Engineer: One loop arginine stands out on our target, a DUF6299 domain-containing protein from Streptomyces: it forms the only salt bridge to our 67-residue minibinder.

The target sequence is: MRVRLALAAGILLASAVTPFAHAEGTDDLSVDGYGILGADGTVTLSGSYRCLDDSDGPVFVGSTLVQGARSAGIGGTRAVCDGHLHEWINTSVVKEPAYRPGAARVQATLVQLTAGRTGLPTPDFLAVAESAVELR

The starting binder is: PKLRMDHIDPDGNYKIQAWEYKDGSYLMILYRRVGDGFDEILAYVAEANSKDAKVAKYIVKNWRALQ

Structure prediction before any mutation:
Amino acid sequence: MRVRLALAAGILLASAVTPFAHAEGTDDLSVDGYGILGADGTVTLSGSYRCLDDSDGPVFVGSTLVQGARSAGIGGTRAVCDGHLHEWINTSVVKEPAYRPGAARVQATLVQLTAGRTGLPTPDFLAVAESAVELR
Amino acid sequence: PKLRMDHIDPDGNYKIQAWEYKDGSYLMILYRRVGDGFDEILAYVAEANSKDAKVAKYIVKNWRALQ
């Protein structure tokens, strides 16, 4: 009698502990408050993201580094959309004009490339984030 | 690298480029329209012989066939 009750309760508890069932929140994106600037012009930006579903096409974290009149796309991360929080790290070499240590701004996007009318990828922006950063 | 695709979406709000390197890797750049120009918002390198590079090559072939 006691064993039958324990088995039933155990089954229900195991079913209730599925981690992805409670990731009903929106997609999410954040930018770390700093970036890394290498002597050779290498720029490294980072942050976190979450996405729920990539069944309609691949999802990427894109970033743009803005400093004064300079604006350049910095790398891209192929996202893992499983409802869990992940880190993104984007790296590019930017030589002309080079970025300088100090204050800058990052514009990041969580973008899904879905099929368009022509069968070419069409962007769908799942999340956007903008942050002041310190280039170190 | 060689510019193999330069596609502006039908609404004119986005542009996607594919640049092919000699080793078969691809640089995929997504732009967003800002005023009269475009800002880069994603620059992704698909490594040679990767799944993503094969997809990029197929997308380029499809785009070129539509020109």

Analyst: Every structure and outcome here is a prediction, and real binding may differ. The binder's fourth strand hydrogen-bonds to the target's backbone, while its sheet and helix meet the target's L120, P121, P123 and F125.

Engineer: How does the binder swap D9T fare? D9 sits in a loop, without lasting target contact.

Analyst: It is computed to be favorable and becomes the current lead. T9 brushes target P121 and P123, and binder H7 now reaches P121. Removing a charge beside these nonpolar rings may help.

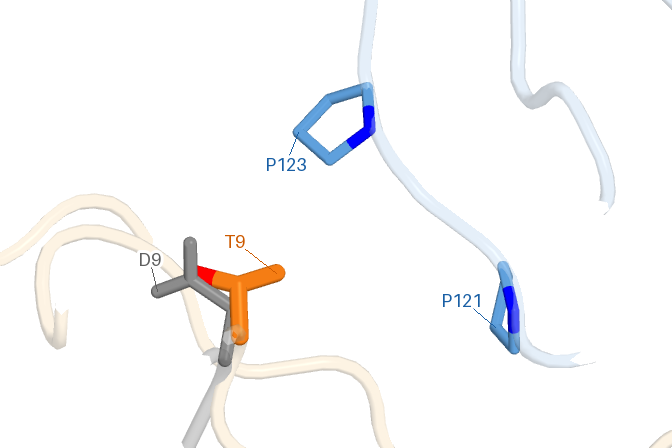
D9T beside target P121 and P123, with the old side chain gray, the new one orange and target residues blue. These views use one predicted model apiece and draw its polar contacts as dashes; a bond that most other predictions lack is treated as absent in the text.

Engineer: And L42V? This fourth-strand leucine rests against target F60 and G62.

Analyst: That mutant is computed to be unfavorable. Valine keeps F60 but loses G62, probably because it is too short to span both.

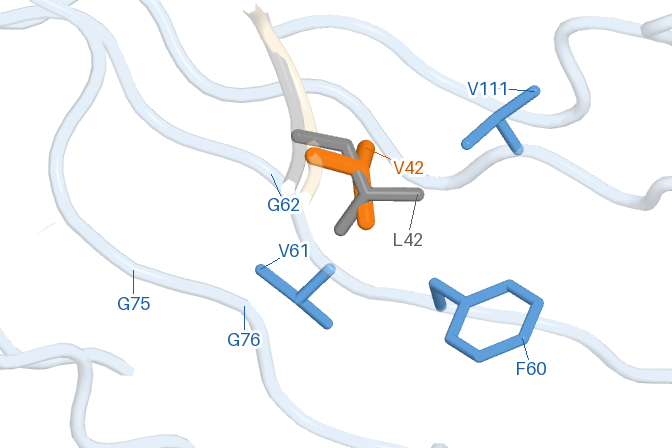
L42V with target F60 and G62.

Engineer: Next door is I41L. I41 pairs its backbone with target S63 and touches F125.

Analyst: The computed effect is neutral, so I41 stays. Leucine preserves both interactions, as its similar size and nonpolar character would suggest.

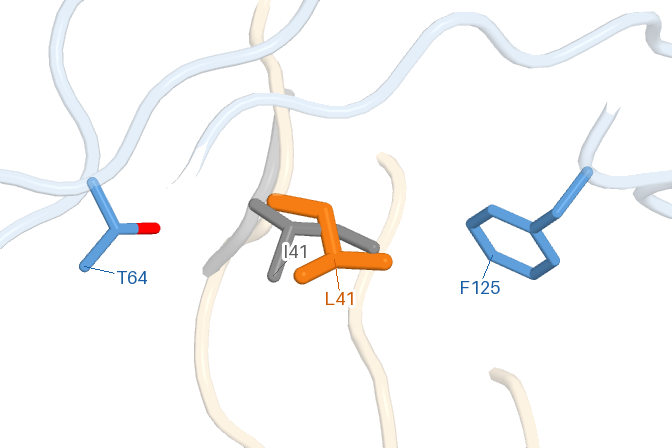
I41L with target T64 and F125.

Engineer: What about Y14R, E40T, N62I and W63F together? In the sheet, Y14 covers target P123 and F125, and E40 grazes T64 and G73. In the helix, N62 skims target residues 118 to 120, and W63 meets L120.

Analyst: They are computed to be strongly unfavorable, and no reliable binding arrangement emerges. Putting a charge on Y14's nonpolar patch may hurt, but no swap can be singled out.

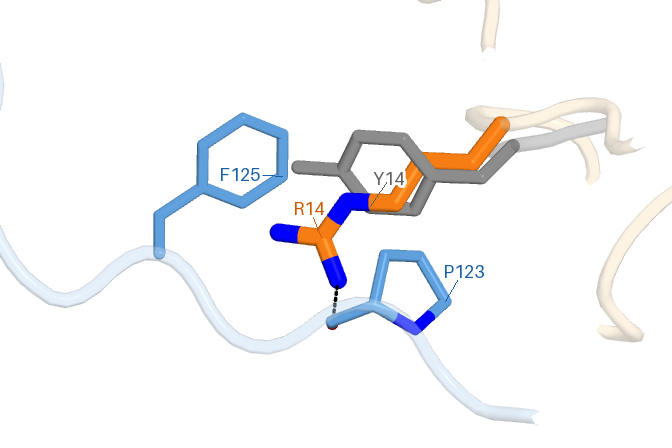
Y14R with target P123 and F125.

Engineer: Take Y14H, I16V, L30D and R32E, on the middle strands. Beyond Y14's contacts, I16 touches target P121, L30 meets target V111 and P123, and R32 brushes target T109 and F125.

Analyst: This set is computed to be very unfavorable, leaving the binder's placement uncertain. Burying aspartate at position 30 could be costly, though the other swaps may contribute.

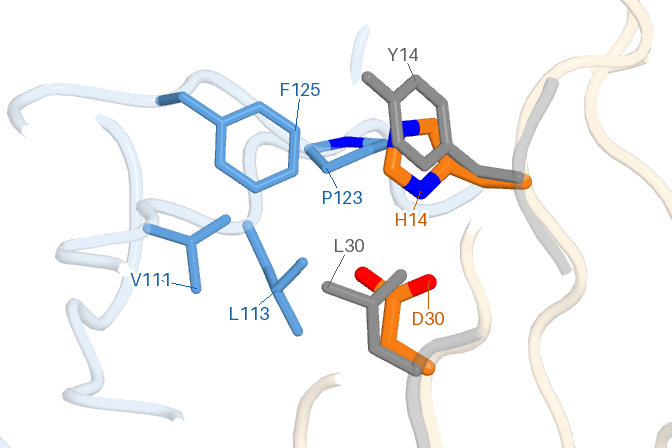
L30D and Y14H laid onto the current lead's pose, with target V111, P123 and F125.

Engineer: What does L66S do? L66 sits at the helix's end, against target L120.

Analyst: It is computed to be neutral and isn't kept. Serine only grazes L120, suggesting the leucine's contact is dispensable.

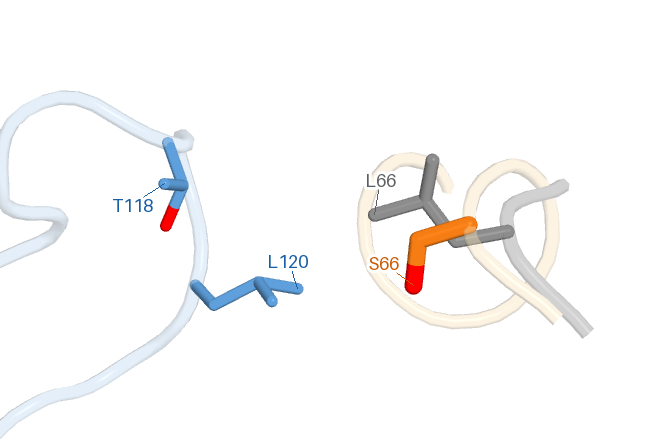
L66S with target T118 and L120.

Engineer: How about I41R, at the strand position touching target S63 and F125?

Analyst: The computed effect is sharply unfavorable. Arginine hydrogen-bonds to target Q107 but loses both earlier interactions. One polar contact apparently cannot replace backbone pairing and nonpolar packing.

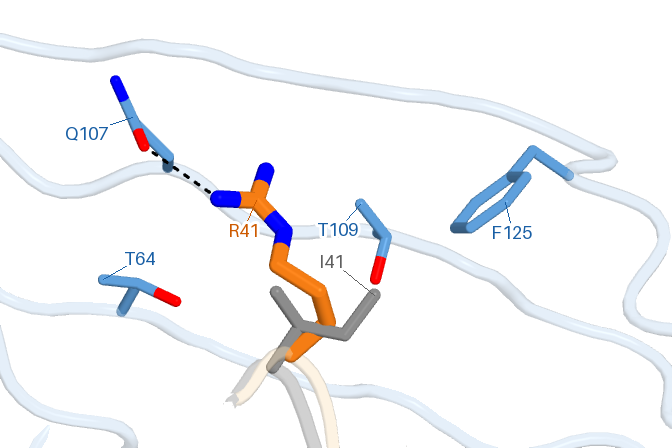
I41R with target Q107 and F125.

Engineer: Consider H7D, Y14A, E40Y and L66F. First-strand H7 touches target L120 and P121, Y14 covers target P123 and F125, E40 skims target T64 and G73, and L66 meets target L120.

Analyst: Together they are computed to be highly unfavorable, with no dependable docking. Stripping two rings from the target's prolines is one possible cause.

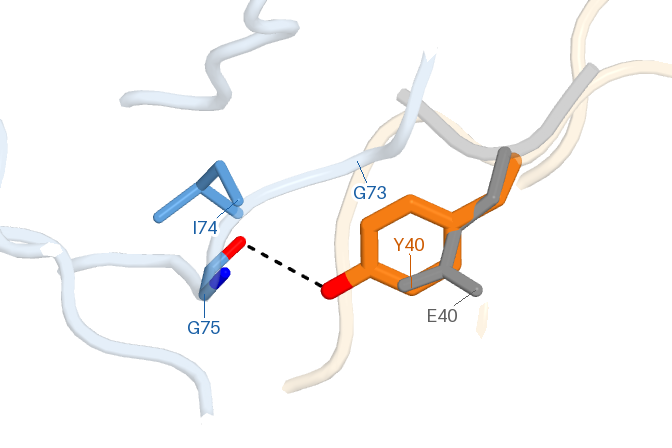
E40Y with target G73, I74 and G75.

Engineer: And Y44R? This fourth-strand tyrosine lies against target F60 and R78.

Analyst: It is computed to be strongly unfavorable. The new arginine keeps F60 but loses R78, plausibly because the two positive charges repel.

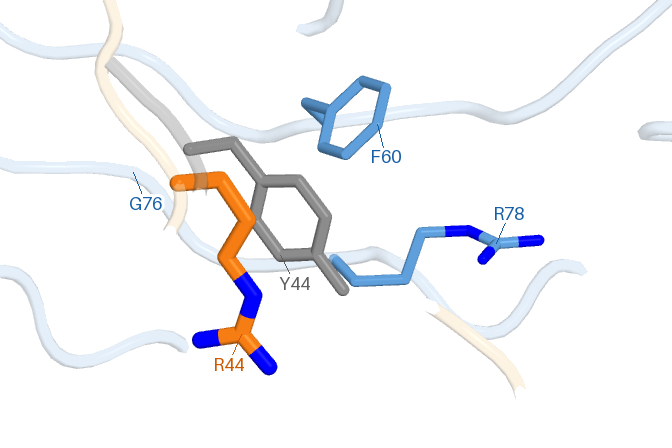
Y44R with target F60 and R78.

Engineer: Earlier on that strand comes D39L. D39 has no consistent target partner.

Analyst: This swap is computed to be favorable and joins D9T in the current lead. L39 lies against target T64, and binder E40 settles onto target G73. Leucine probably extends the interface by covering threonine's methyl group.

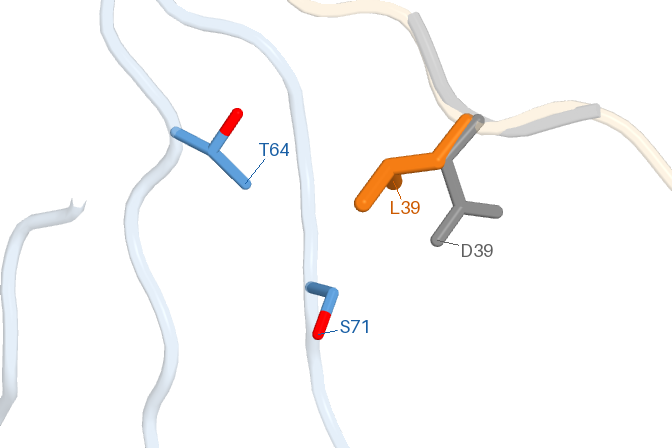
D39L with target T64 and S71.

Engineer: What happens with W63I, where the helix leans on target L120?

Analyst: The mutant is computed to be very unfavorable. It has no trustworthy placement, so contacts can't explain why. Perhaps the smaller, beta-branched isoleucine supports the helix or its packing poorly.

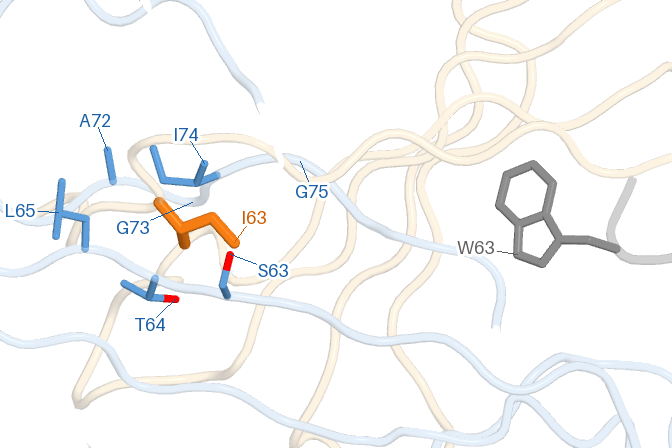
W63I laid onto the current lead's pose, with target S63, T64 and G73.

Engineer: Suppose we combine Y14F, L42V, Y44L and N62Y. Y14 meets target P123 and F125, L42 and Y44 together cover target F60, G62 and R78, and N62 grazes target G119 and L120.

Analyst: The computed result is heavily unfavorable. F14 keeps its partners, and Y62 adds packing and a hydrogen bond to target T118's backbone. However, V42 loses target F60, and L44 trades target R78 for G76 and T77. Those losses may dominate, consistent with L42V alone.

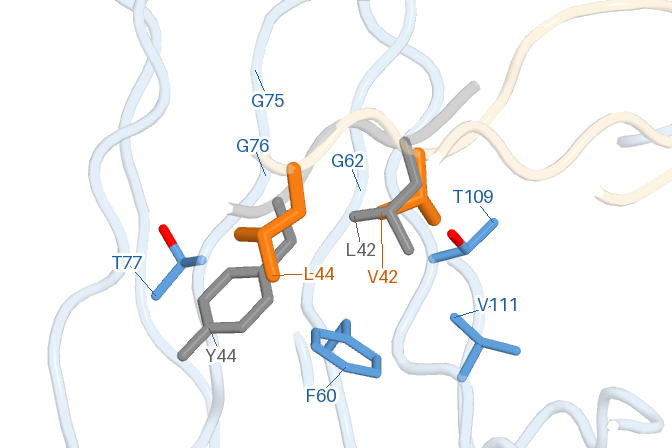
L42V and Y44L with target F60, G62, G76 and T77.

Engineer: What of H7Y, facing target L120 and P121?

Analyst: It is computed to make little difference, so H7 remains. Tyrosine touches the same pair, and either ring seems adequate.

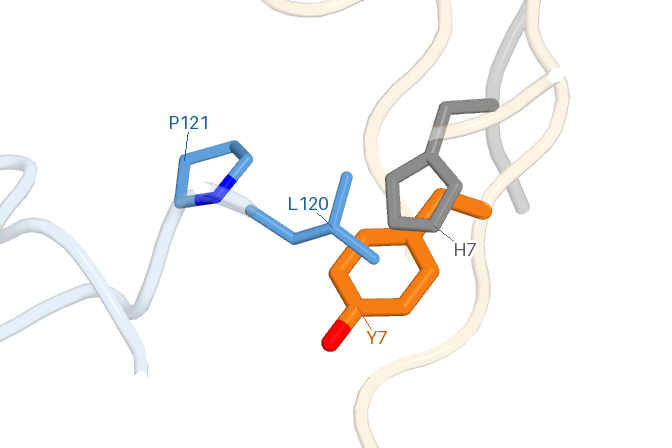
H7Y with target L120 and P121.

Engineer: Now I16H, I41R, A43L and W63F? I16 and W63 touch target P121 and L120 respectively. I41 meets target S63 and F125, and A43 pairs its backbone with target G75 and G76.

Analyst: These are computed to be strongly unfavorable, without a well-defined complex. Given its earlier result, I41R could be enough to explain that.

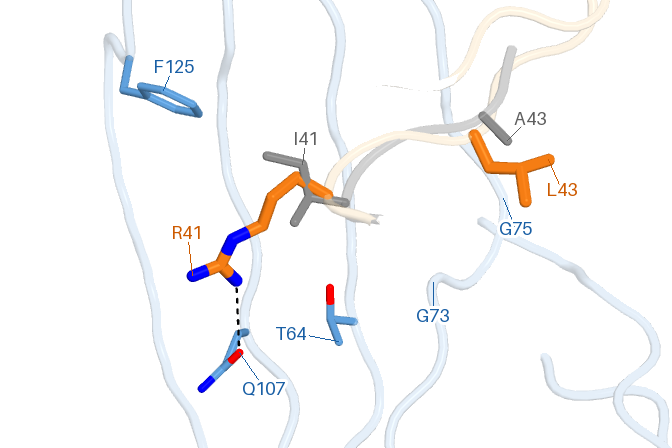
I41R and A43L with target T64, G75 and F125.

Engineer: How does I41N do at that same contact with target S63 and F125?

Analyst: It is computed to be highly unfavorable. The S63 pairing survives, N41 hydrogen-bonds to target T109, and binder R32 bonds to target Q107. Yet F125 packing disappears, which suggests that the nonpolar contact matters in its own right.

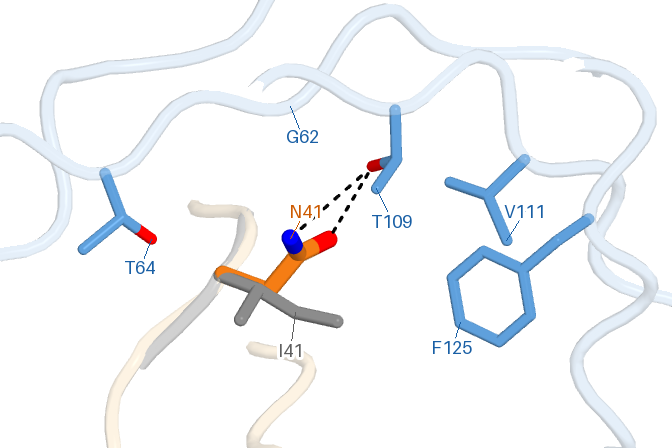
I41N with target T109 and F125.

Engineer: And I41R alone, replacing that partner of target S63 and F125 now that the binder carries L39?

Analyst: Again the computed effect is sharply unfavorable. The binder shifts, R41 only skims target S63, Q107 and nearby residues, and L39 loses target T64. A long, charged side chain seems to fit poorly here.

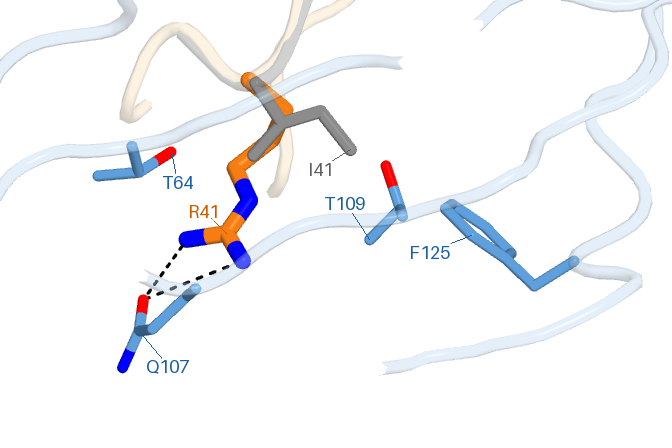
I41R with target T64, Q107, T109 and F125.

Engineer: Back at the helix's contact with target L120, what about L66F alone?

Analyst: It is computed to be neutral and is set aside. Phenylalanine reaches target T118 as well as L120, but the extra contact apparently adds little.

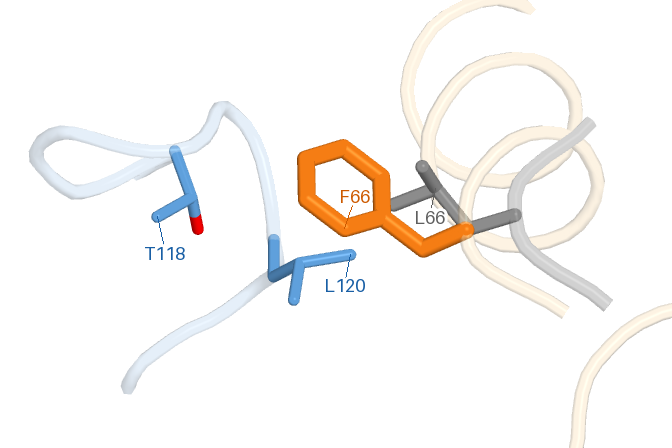
L66F with target T118 and L120.

Engineer: And L66T, against the same target leucine?

Analyst: The mutant is computed to be level with the current lead, which stands. Threonine touches target L120 only lightly. Position 66 seems tolerant of both size and polarity.

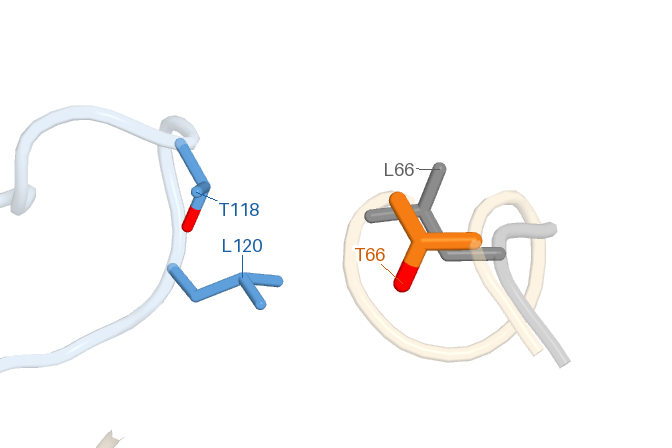
L66T with target T118 and L120.

Engineer: What about V55F, W63Y, A65K and L66S, all in the helix? V55 and A65 lack stable target contacts, while W63 and L66 touch target L120.

Analyst: The combination is computed to be favorable and becomes the current lead. F55 reaches target P58 and L113, binder Y58 meets target A115, and binder N62 hydrogen-bonds to target G119's backbone. Y63 and S66 merely brush target L120, and K65 has no lasting partner there. The added nonpolar coverage from F55 may help, but no mutant isolates it.

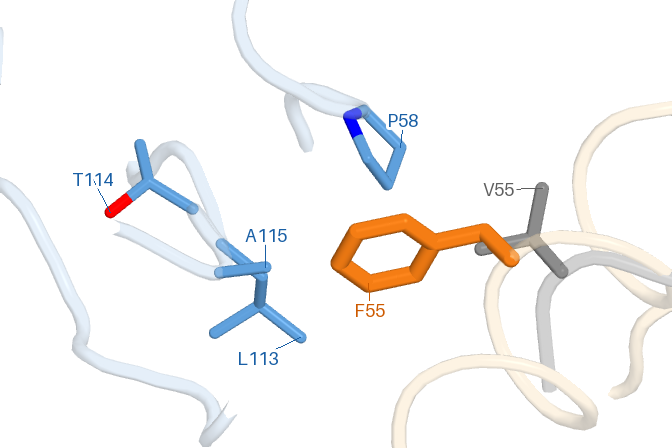
V55F with target P58, L113 and A115.

Engineer: Which design comes out best overall?

Analyst: That one, carrying D9T, D39L, V55F, W63Y, A65K and L66S. It is computed to be far more favorable than the start, with a confidently predicted interface.

Its sequence is: PKLRMDHITPDGNYKIQAWEYKDGSYLMILYRRVGDGFLEILAYVAEANSKDAKFAKYIVKNYRKSQ

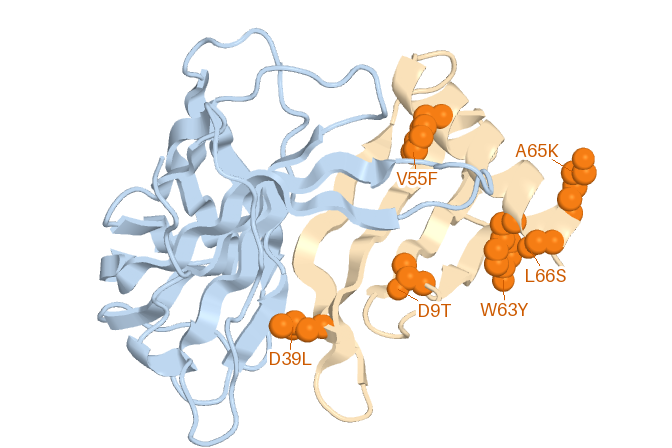
The final complex, with the target pale blue, the binder pale orange and side chains that differ from the start as orange spheres.

Engineer: So what does this target want from a binder?

Analyst: The predictions favor a strand whose backbone pairs with target S63, G75 and G76 through binder positions 41 and 43. Along it, they prefer leucine at 39 against target T64, isoleucine or leucine at 41 against target F125, leucine at 42 across target F60 and G62, and tyrosine at 44 beside target R78, which also forms the salt bridge with binder D52.

Around that strand, they favor nonpolar cover for target P121 and P123 from binder Y14, I16 and L30, with histidine or tyrosine at 7 and threonine over aspartate at 9. Aromatics at 55 and 63 appear to suit the helix, though that evidence comes partly from combined swaps, and position 66 is permissive. They argue against polar or charged residues at 41, valine at 42, arginine at 44 and isoleucine at 63, and against trading the central strand's nonpolar packing for side-chain hydrogen bonds.